# Fitting a nanobody to a charged patch on a YbaK-domain protein

How does a binder grip a surface where acids, bases and greasy side chains lie close together? Covering a charged group costs it contact with water, so the binder has to offer a suitable partner while also fitting the nonpolar spots nearby. That is the problem posed by this site on a YbaK/aminoacyl-tRNA synthetase-associated domain-containing protein from Bacillota, and the binder here is a 124-residue nanobody. All structures and binding outcomes below come from computational prediction, and none has been tested at the bench.

Target: MNEFEQKLKAFMREKGIVGQHLIFSECCHSVEEAAQAAGTSPENIVKNICLVGDGRFIVAVLKGEDRVDRSAVKNILHLKKVRIASPDEILEYSGYPCGGVPSFGFEATFLVDSRVMEKDIVYSGGGSENSLMIISPEEIIKANGGLVADIRK

Starting nanobody: DVQLVESGGGLVHPGGSLRLSCAASGRTSVKFDMGWFRQAPGKDREFVAAISWRGTRTYYADSVQGRFTISRDNDKNSVYLQMNSLKPEDTAVYYCAAGLYGFYGNWDEEVLYWGRGTQVTVSS

Folding the sequences together gives this model.
């Protein structure tokens, strides 16, 4: 278990967040790779899209099969502009490398797409390219304080 | 960060072929999905093709399916678009694209880096 996975586990312990950490020997960089590694359907995978807008760090939590609607994010948060965060910004602001960003455990404005809330259990980022977090959408909201909204195309 | 530089554009007669290249430089250790978009004058930028980082999945717009082929060479940090049976309707600036979050159909909202574009003109 590397330092990022340990950091996420420590946050969960401190905040009483219930979830199961999965650690793999190989990197998972796509929805399909993550689903295969976890032995689950791609529809259960969520992605944590990191955005920057008006000096704010924003994370949009969506099902892996859905696409983010940046105009919806902009309108909901009343931003002038919103763009995808770079890998360096992701590491700096979240404390996690791109490809491993979890749905919680750092300061950001979290938006959670309503289709995520329809699932009983999802597989989100586990802190590293080699890990996932099996967790309920309700525990994600408890952990990140996110606003549930329609942020998908 | 990452810079994307397209090449291979030009003038070609209808029915002809061109091969576009896009070379990525800078922080190339990041595993990007890559693709191509195009924009004709006065029109919105539209999706053309995308390829997963491992090269195992490809997607094409209906208008180019069967005529265009996307491929990549990760040792060279490059992605390619072979364009066959070109039509006047294919005339556009072609943009290379890179993203972190995968693609499903039209991918533009999740693109992180855009190239500066290369002109393709299909004319008699």
């Amino acid at each position: 278990m590397n330092e990022f996975e340990q950091k996420l586990k420590a946050f969960m312990r401190e905040k009483g967040i219930v979830g199961q950490h999965l650690i793999f020997s190989e990197c998972c960089h796509s929805v399909e790779e993550a689903a295969q590694a976890a032995g689950t359907s791609p529809e259960n995978i969520v992605k944590n899209i990191c955005l920057v807008g008006d000096g704010r760090f924003i994370v949009a939590v969506l099902k892996g099969e859905d696409r983010v609607d940046r105009s919806a994010v902009k309108n909901i948060l009343h931003l002038k502009k919103v763009r995808i965060a770079s890998p360096d910004e992701i590491l700096e602001y979240s404390g996690y490398p791109c490809g491993g960003v979890p749905s919680f455990g750092f300061e950001a404005t979290f938006l959670v797409d309503s289709r995520v809330m329809e699932k009983d259990i999802v597989y989100s980022g586990g802190g590293s390219e080699n890990s996932l977090m099996i967790i309920s959408p309700e525990e994600i909201i408890k952990a990140n304080g996110g606003l549930v909204a329609d942020i998908r195309k | 960060d990452v810079q994307l530089v397209e090449s291979g554009g030009g003038l070609v007669h209808p029915g002809g072929s061109l091969r576009l290249s896009c070379a990525a430089s800078g922080r190339t250790s990041v595993k990007f999905d890559m693709g191509w978009f195009r924009q004709a004058p006065g029109k919105d930028r539209e999706f053309v093709a995308a390829i997963s980082w491992r090269g195992t999945r490809t997607y094409y717009a209906d208008s180019v399916q069967g005529r265009f082929t996307i491929s990549r060479d990760n040792d060279k940090n490059s992605v390619y678009l072979q364009m066959n049976s070109l039509k006047p309707e294919d005339t556009a600036v072609y943009y290379c694209a890179a993203g972190l979050y995968g693609f499903y159909g039209n991918w533009d909202e999740e693109v992180l880096y855009w190239g500066r574009g290369t002109q393709v003109t299909v004319s008699s």

Residues are numbered sequentially along each chain, with no antibody numbering scheme. The target presents acids (Glu32, Glu33, Asp69, Asp88), bases (Lys47, Arg67, Arg70, Lys153) and nonpolar residues (Ile49, Ile84, Pro87, Cys98). The nanobody meets them with its three binding loops, CDR1, CDR2 and CDR3. Every mutation is in the nanobody, and each variant is built on and compared with the current lead, initially the starting design.

1. Problem: What does Lys31→Ser + Arg54→Lys + Tyr101→Phe + Tyr113→Leu do? Solution: It scores far below the starting design, with no reliable pose predicted. In the original, CDR3's Tyr101 rests on the target's Ile49 and hydrogen-bonds to the backbone of its Cys50. Phenylalanine keeps the ring but lacks the hydroxyl, a plausible cause. However, Lys31 in CDR1 touches the target's His29, Arg54 in CDR2 pairs with its Glu33, and Tyr113 in CDR3 grazes its Ser86 and Pro87, so the blame may be shared.

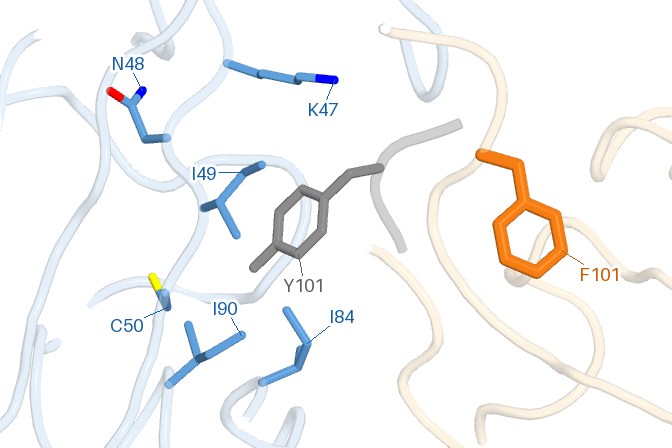
Tyr101→Phe laid onto the earlier pose near the target's Ile49 and Cys50, with the old side chain gray, the new one orange and target residues blue. Only one of the repeated predictions is pictured each time, with dashes for its possible hydrogen bonds; the text follows the consensus of the predictions, so the two can differ.

2. Problem: How does CDR3 respond to Phe103→Ser + Tyr104→Phe? Solution: Predicted binding is much weaker, and the placement becomes uncertain. Phe103 has no consistent partner, whereas Tyr104 hydrogen-bonds to the target's Glu32. Removing that hydroxyl would leave a nonpolar ring facing a carboxylate, which makes it the likelier culprit.

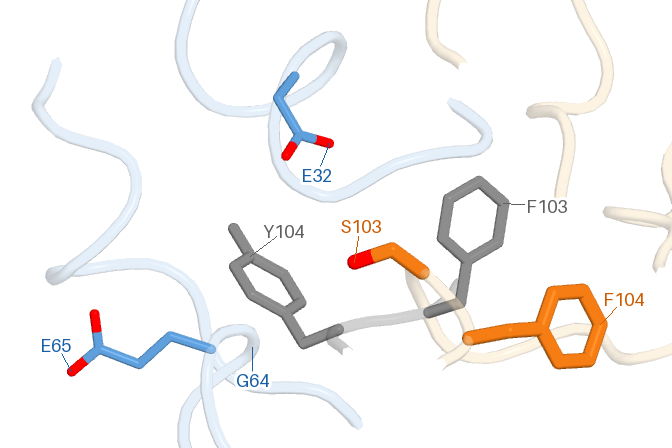
Phe103→Ser + Tyr104→Phe laid onto the earlier pose, with the target's Glu32, Gly64 and Glu65.

3. Problem: What comes of Ser29→Phe + Trp53→Lys + Arg57→Val + Tyr104→Arg? Solution: The variant scores above the starting design and becomes the current lead. Arg104 replaces tyrosine's hydrogen bond to the target's Glu32 with a salt bridge, while CDR2 gives up its own bridge to that acid as Arg57 becomes valine. Lys53 in CDR2 skims the target's His29, and Phe29 in CDR1 finds no regular partner. The nanobody's Leu100 and Trp107 gain contacts with the target's Pro87 and Arg67 respectively, while its Val30 and Leu112 ease off Pro87 and its Lys31 leaves His29. Serving Glu32 from CDR3 may suit the geometry better, though no mutation is tested alone.

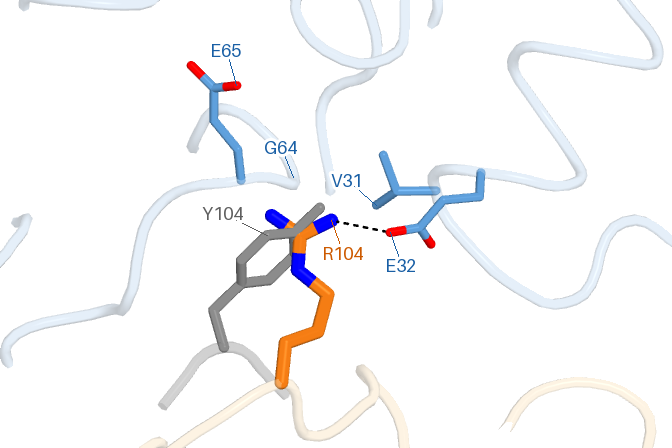
Tyr104→Arg beside the target's Val31, Glu32, Gly64 and Glu65.

4. Problem: Where does Tyr101→Ser + Glu110→Asp + Val111→Ile + Leu112→Phe, all in CDR3, rank? Solution: It falls far below the current lead and has no dependable pose. Glu110 in the lead pairs with the target's Lys47, lies against Ile49 and Val68, and hydrogen-bonds to the Val68 backbone. Aspartate may be too short to do all that, and serine discards Tyr101's ring. The other mutations add bulk near the target's Ile84, further clouding the cause.

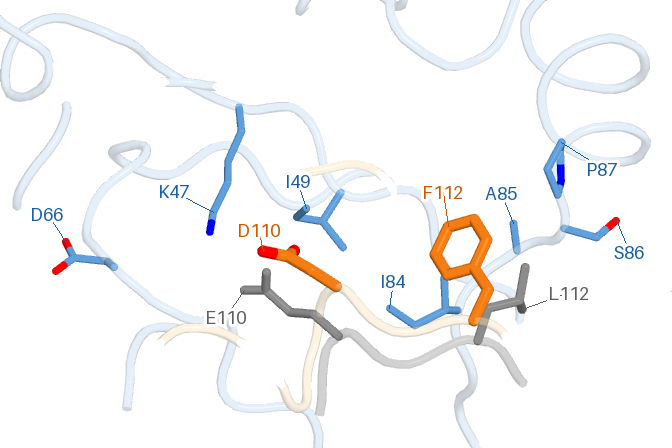
Glu110→Asp and Leu112→Phe with the target's Lys47, Ile49, Ile84 and Ser86.

5. Problem: What happens in CDR3 with Trp107→Thr + Leu112→Trp? Solution: Predicted binding weakens sharply, and no convincing complex emerges. Trp107 lies against the target's Glu65 and Arg67, a surface that threonine is probably too small to cover. Leu112 sits on the target's Ile84 and Ser86, where tryptophan may not fit.

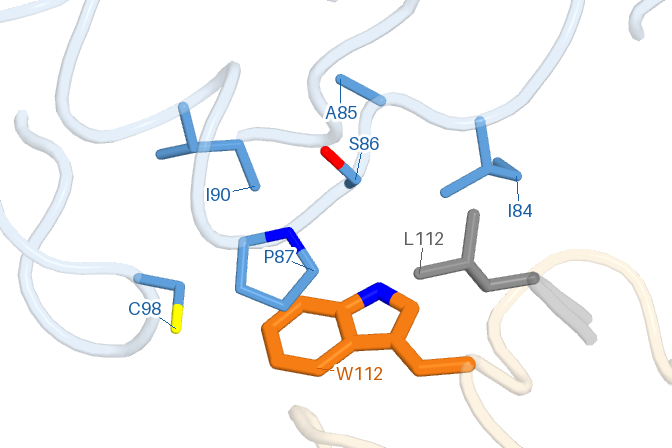
Leu112→Trp near the target's Ile84, Ala85, Ser86 and Pro87.

6. Problem: How does the CDR3 pair Glu109→Asp + Glu110→Leu fare? Solution: It scores far below the current lead. Glu109 forms salt bridges with the target's Arg70 and Lys153, while the shorter Asp109 pairs with Arg67 and Lys153 instead. Leu110 still touches the target's Ile49 and adds Ile84, but loses the Lys47 salt bridge and the bond to the Val68 backbone. Nonpolar contact seems a poor substitute for those polar links.

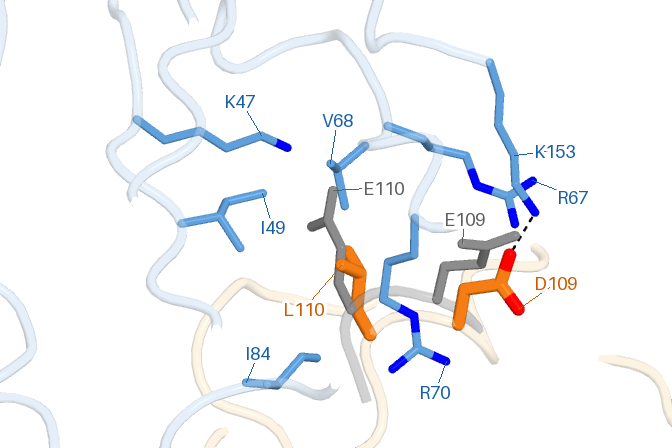
Glu109→Asp + Glu110→Leu among the target's Lys47, Ile49, Arg67, Arg70 and Lys153.

7. Problem: What is the effect of Arg54→Tyr + Val57→Asp + Leu100→Lys + Tyr113→Phe? Solution: Predicted binding is far weaker, with the pose left unresolved. In the lead, CDR3's Leu100 rests on the target's Pro87, an unwelcoming spot for lysine's charge. The CDR2 mutations remove Arg54, which lies against the target's His29, and add an acid near its Ser30, on the same side as Glu32 and Glu33. Either could contribute, while Tyr113 has only a glancing contact to lose.

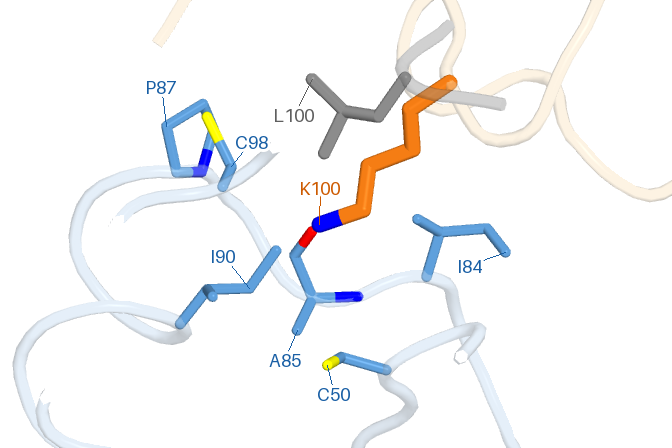
Leu100→Lys laid onto the earlier pose near the target's Ile84, Pro87, Ile90 and Cys98.

8. Problem: What does Lys31→Leu + Leu112→Ala do? Solution: Predicted binding is stronger, and both mutations enter the current lead. Lys31 only brushes the target's Pro87 and Cys98, whereas Leu31 settles onto Pro87, as does its CDR1 neighbor Thr28. Ala112 keeps the contact with the target's Ile84 and gives up Ser86. Leucine plausibly suits the proline ring better than lysine does, and alanine may make room, but their contributions cannot be separated.

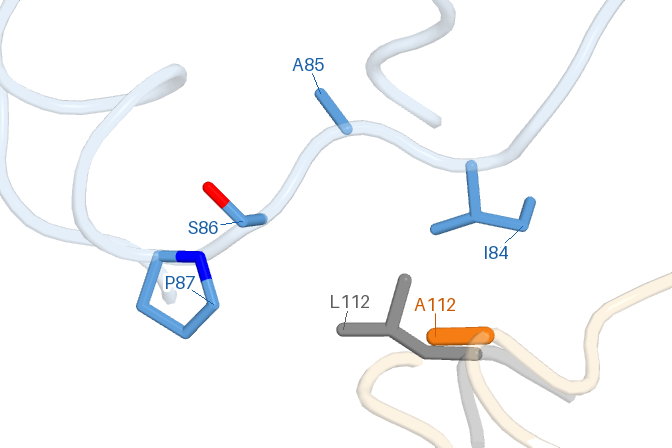
Leu112→Ala beside the target's Ile84, Ala85, Ser86 and Pro87.

9. Problem: How does Thr28→Met + Asn106→Asp + Glu110→Ile + Val111→Tyr compare? Solution: It scores far below the current lead and cannot be placed with confidence. Isoleucine lacks the carboxylate that links Glu110 to the target's Lys47 and Val68 backbone, echoing variant 6. The other mutations alter Thr28 on the target's Pro87, Asn106, whose backbone bonds to its Arg67, and Val111 at the interface edge, so position 110 is only the chief suspect.

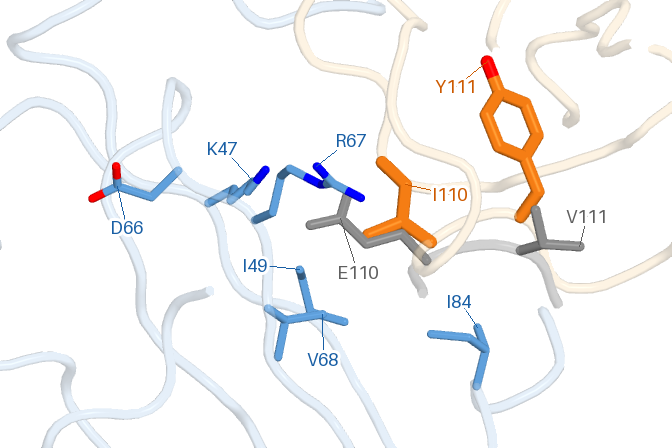
Glu110→Ile and Val111→Tyr with the target's Lys47, Ile49, Val68 and Ile84.

10. Problem: What follows from Thr28→Asn + Leu100→Val? Solution: Predicted binding is weaker. Asn28 trades contact with the target's Pro87 for a hydrogen bond to its Asp88. Leu100 spans the target's Pro87 and Cys98, but the shorter valine reaches only Cys98. Reduced coverage of the proline may outweigh both the new bond and the easing of a like-charge encounter between the nanobody's Glu109 and the target's Asp69.

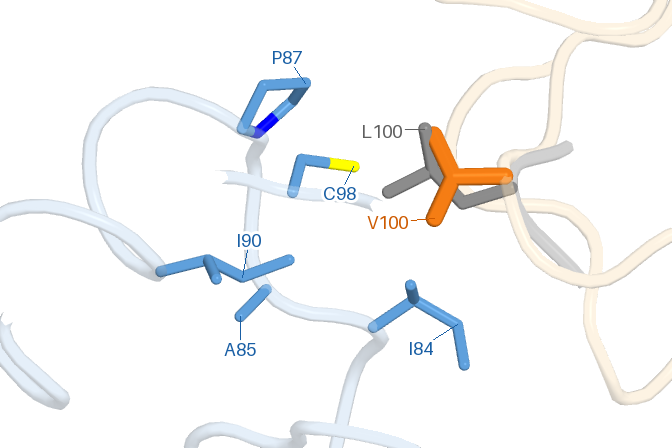
Leu100→Val near the target's Ile84, Pro87 and Cys98.

11. Problem: Where does Phe103→Ser + Val111→Ile land? Solution: It scores below the current lead. Position 103 has no lasting target contact before or after, and position 111 grazes the target's Arg70 and Ile84 in both forms. The contacts do not explain the drop.

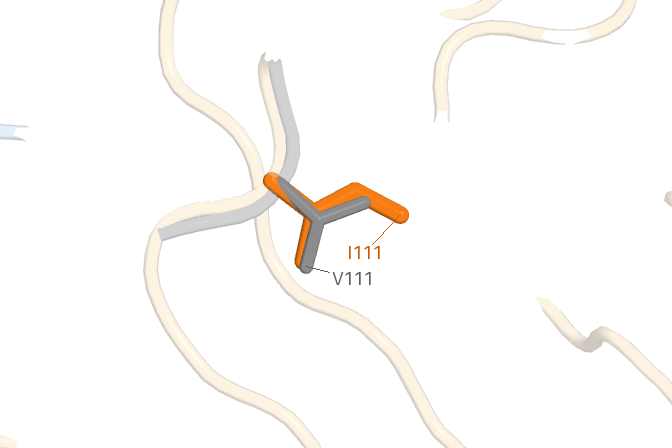
Val111→Ile, with no target residue close enough to be drawn.

12. Problem: What about Thr28→Asn + Phe103→Ser? Solution: This pair scores above the current lead and replaces it. Asn28 now stays on the target's Pro87 while also hydrogen-bonding to its Asp88. Ser103 just reaches the target's Arg67, and the backbone of the nanobody's Gly102 gains a hydrogen bond to that arginine, perhaps because the loop settles differently. Both mutations have appeared in lower-scoring variants, so their value seems to depend on what accompanies them.

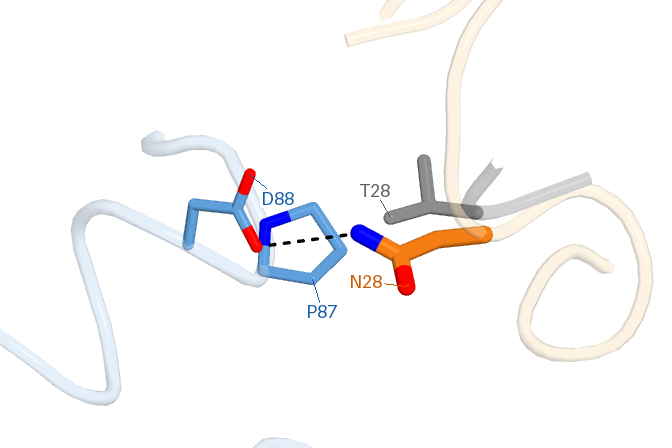
Thr28→Asn beside the target's Pro87 and Asp88.

13. Problem: How does CDR3 take Leu100→Ile + Tyr101→Trp + Ser103→Gly + Glu109→Gln? Solution: Predicted binding is much weaker, and no trustworthy pose results. Glutamine would ease repulsion from the target's Asp69 but forfeit Glu109's salt bridges to Arg70 and Lys153. Tryptophan lacks Tyr101's hydroxyl, isoleucine reshapes the contact with the target's Pro87 and Cys98, and glycine may loosen the loop. Any of these could matter.

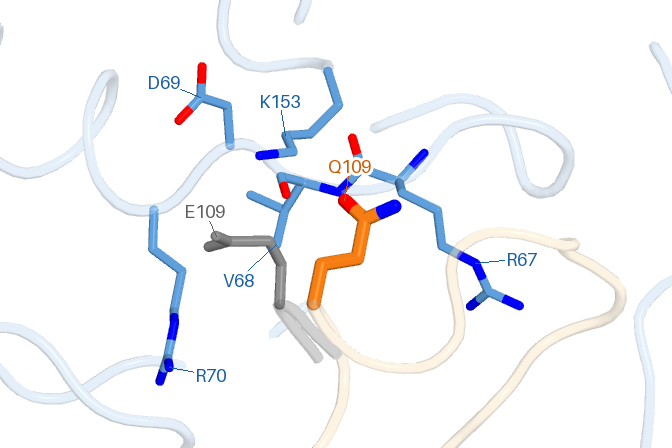
Glu109→Gln laid onto the earlier pose near the target's Asp69, Arg70 and Lys153.

14. Problem: What is the result of Arg27→Asn + Leu31→Glu + Leu100→Asp + Arg104→Leu? Solution: The variant scores far below the current lead, without a settled pose. It removes the charges that let Arg27 in CDR1 pair with the target's Asp88 and Arg104 with its Glu32. It also puts acids where leucines cover the target's Pro87, right next to Asp88. Each change looks chemically mismatched, though their shares are unknown.

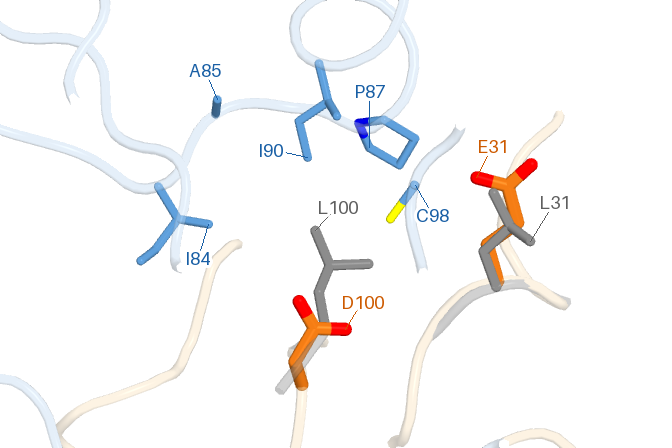
Leu31→Glu and Leu100→Asp laid onto the earlier pose around the target's Pro87, Ile90 and Cys98.

15. Problem: How does Asn28→Thr + Tyr113→Arg perform? Solution: Predicted binding is weaker. Threonine stays on the target's Pro87 but loses the hydrogen bond to Asp88. Where Tyr113 skims the target's Ser86, Arg113 brings a positive charge close to its Arg83. The nanobody's Arg54 also loses its bridge to the target's Glu33, and its Leu100 slips off Cys98. Lost contacts and new repulsion probably both play a part.

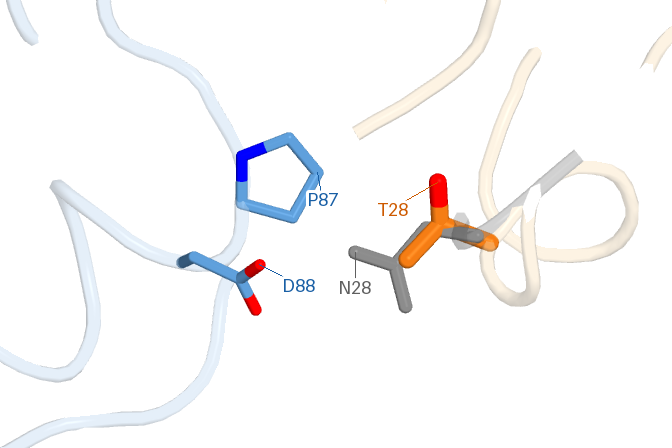
Asn28→Thr with the target's Pro87 and Asp88.

16. Problem: What does Tyr101→Arg + Ser103→Asn bring? Solution: It scores far below the current lead, and the pose is in doubt. Tyr101 in the lead lies on the target's Ile49 and hydrogen-bonds to the Cys50 backbone, while its own backbone bonds to Arg67. Arginine would replace that ring with a positive charge near the target's Lys47 and Arg67. This seems more disruptive than changing Ser103, whose contact with Arg67 is faint.

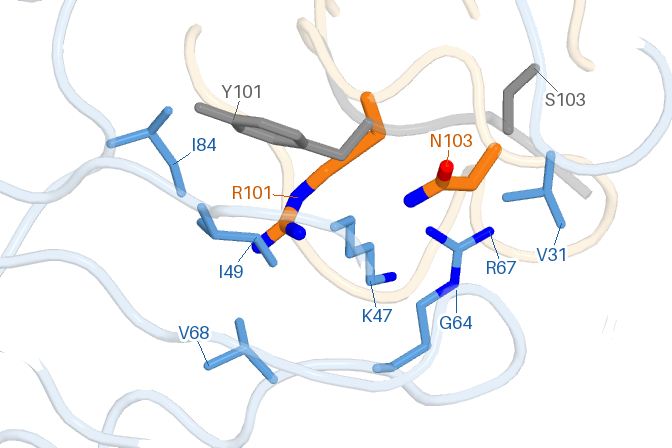
Tyr101→Arg + Ser103→Asn laid onto the earlier pose near the target's Lys47, Ile49 and Arg67.

17. Problem: What happens with Asn106→Glu + Glu110→Trp in CDR3? Solution: Predicted binding is far weaker. Glu106 turns a passing contact with the target's Arg67 into a salt bridge, the nanobody's Glu109 pairs with that arginine too, and its Tyr101 gains contact with the target's Ile84. Yet Trp110 only brushes Arg70 and Ile84, abandoning glutamate's links to Lys47, Ile49, Arg67 and Val68. Backbone hydrogen bonds from the nanobody's Tyr101, Gly102 and Arg104 to Arg67 also vanish. The new bridges apparently cannot replace that network.

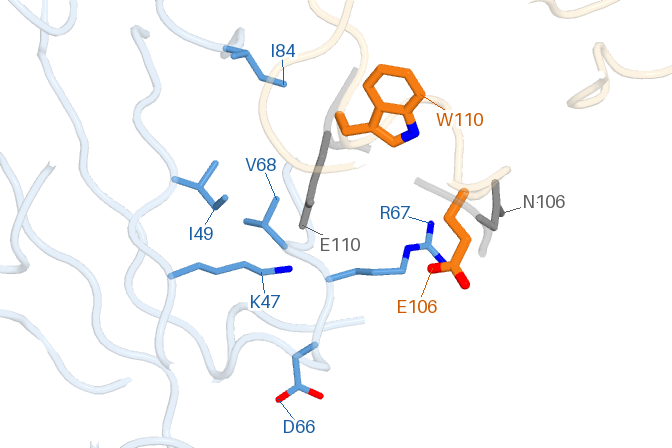
Asn106→Glu + Glu110→Trp with the target's Lys47, Ile49, Arg67 and Val68.

18. Problem: How does Arg27→Lys + Tyr101→Phe compare? Solution: It scores far below the current lead and yields no credible pose. Lysine keeps the charge that pairs Arg27 with the target's Asp88, though with a different reach. Phenylalanine could still cover the target's Ile49 but cannot bond to the Cys50 backbone through its side chain. Together with variant 1, this points to the hydroxyl, although Tyr101 is never mutated alone.

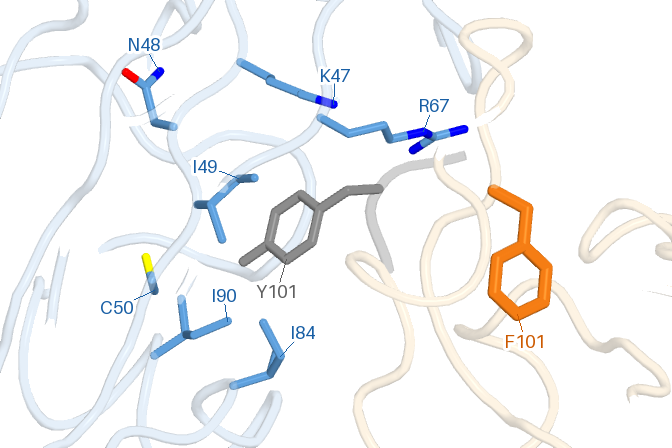
Tyr101→Phe laid onto the earlier pose beside the target's Ile49, Cys50 and Arg67.

The best design overall is variant 12, which scores far above the start and has a confidently predicted interface. It carries Thr28→Asn + Ser29→Phe + Lys31→Leu + Trp53→Lys + Arg57→Val + Phe103→Ser + Tyr104→Arg + Leu112→Ala.

Final nanobody: DVQLVESGGGLVHPGGSLRLSCAASGRNFVLFDMGWFRQAPGKDREFVAAISKRGTVTYYADSVQGRFTISRDNDKNSVYLQMNSLKPEDTAVYYCAAGLYGSRGNWDEEVAYWGRGTQVTVSS

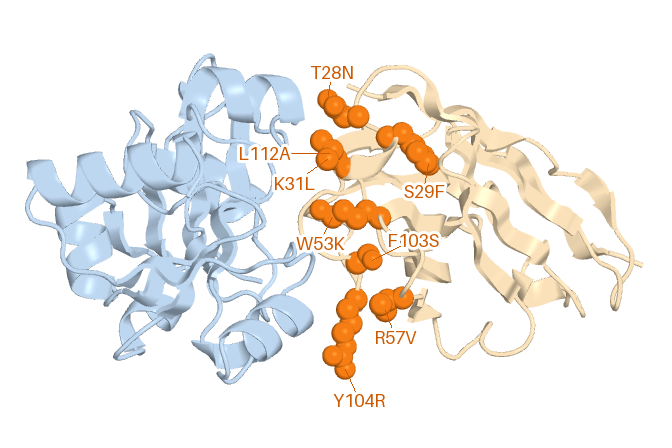
The whole final complex, with the target pale blue, the nanobody pale orange and side chains that differ from the start as orange spheres.

So what does this target want? Because mutations always come in groups, the preferences are inferred from patterns. At the core, the predictions favor tyrosine at nanobody position 101, facing the target's Ile49 and Cys50, and glutamates at 109 and 110, reaching its Arg70, Lys153, Lys47 and Arg67. Every variant that alters one of these positions scores far lower. Hydrogen bonds from the CDR3 backbone to Arg67 complete this region.

Around it, the predictions favor arginines at nanobody positions 27, 54 and 104, opposite the target's Asp88, Glu33 and Glu32. The target's Pro87 is best served by nonpolar cover from the nanobody's Leu31, Phe32 and Leu100, with Asn28 bonding to the adjacent Asp88 and a small alanine at 112 resting on Ile84. They disfavor charges against Pro87, large aromatics at 112, a positive charge at 113 near the target's Arg83, and even conservative-looking swaps that remove Tyr101's hydroxyl or shorten the CDR3 glutamates.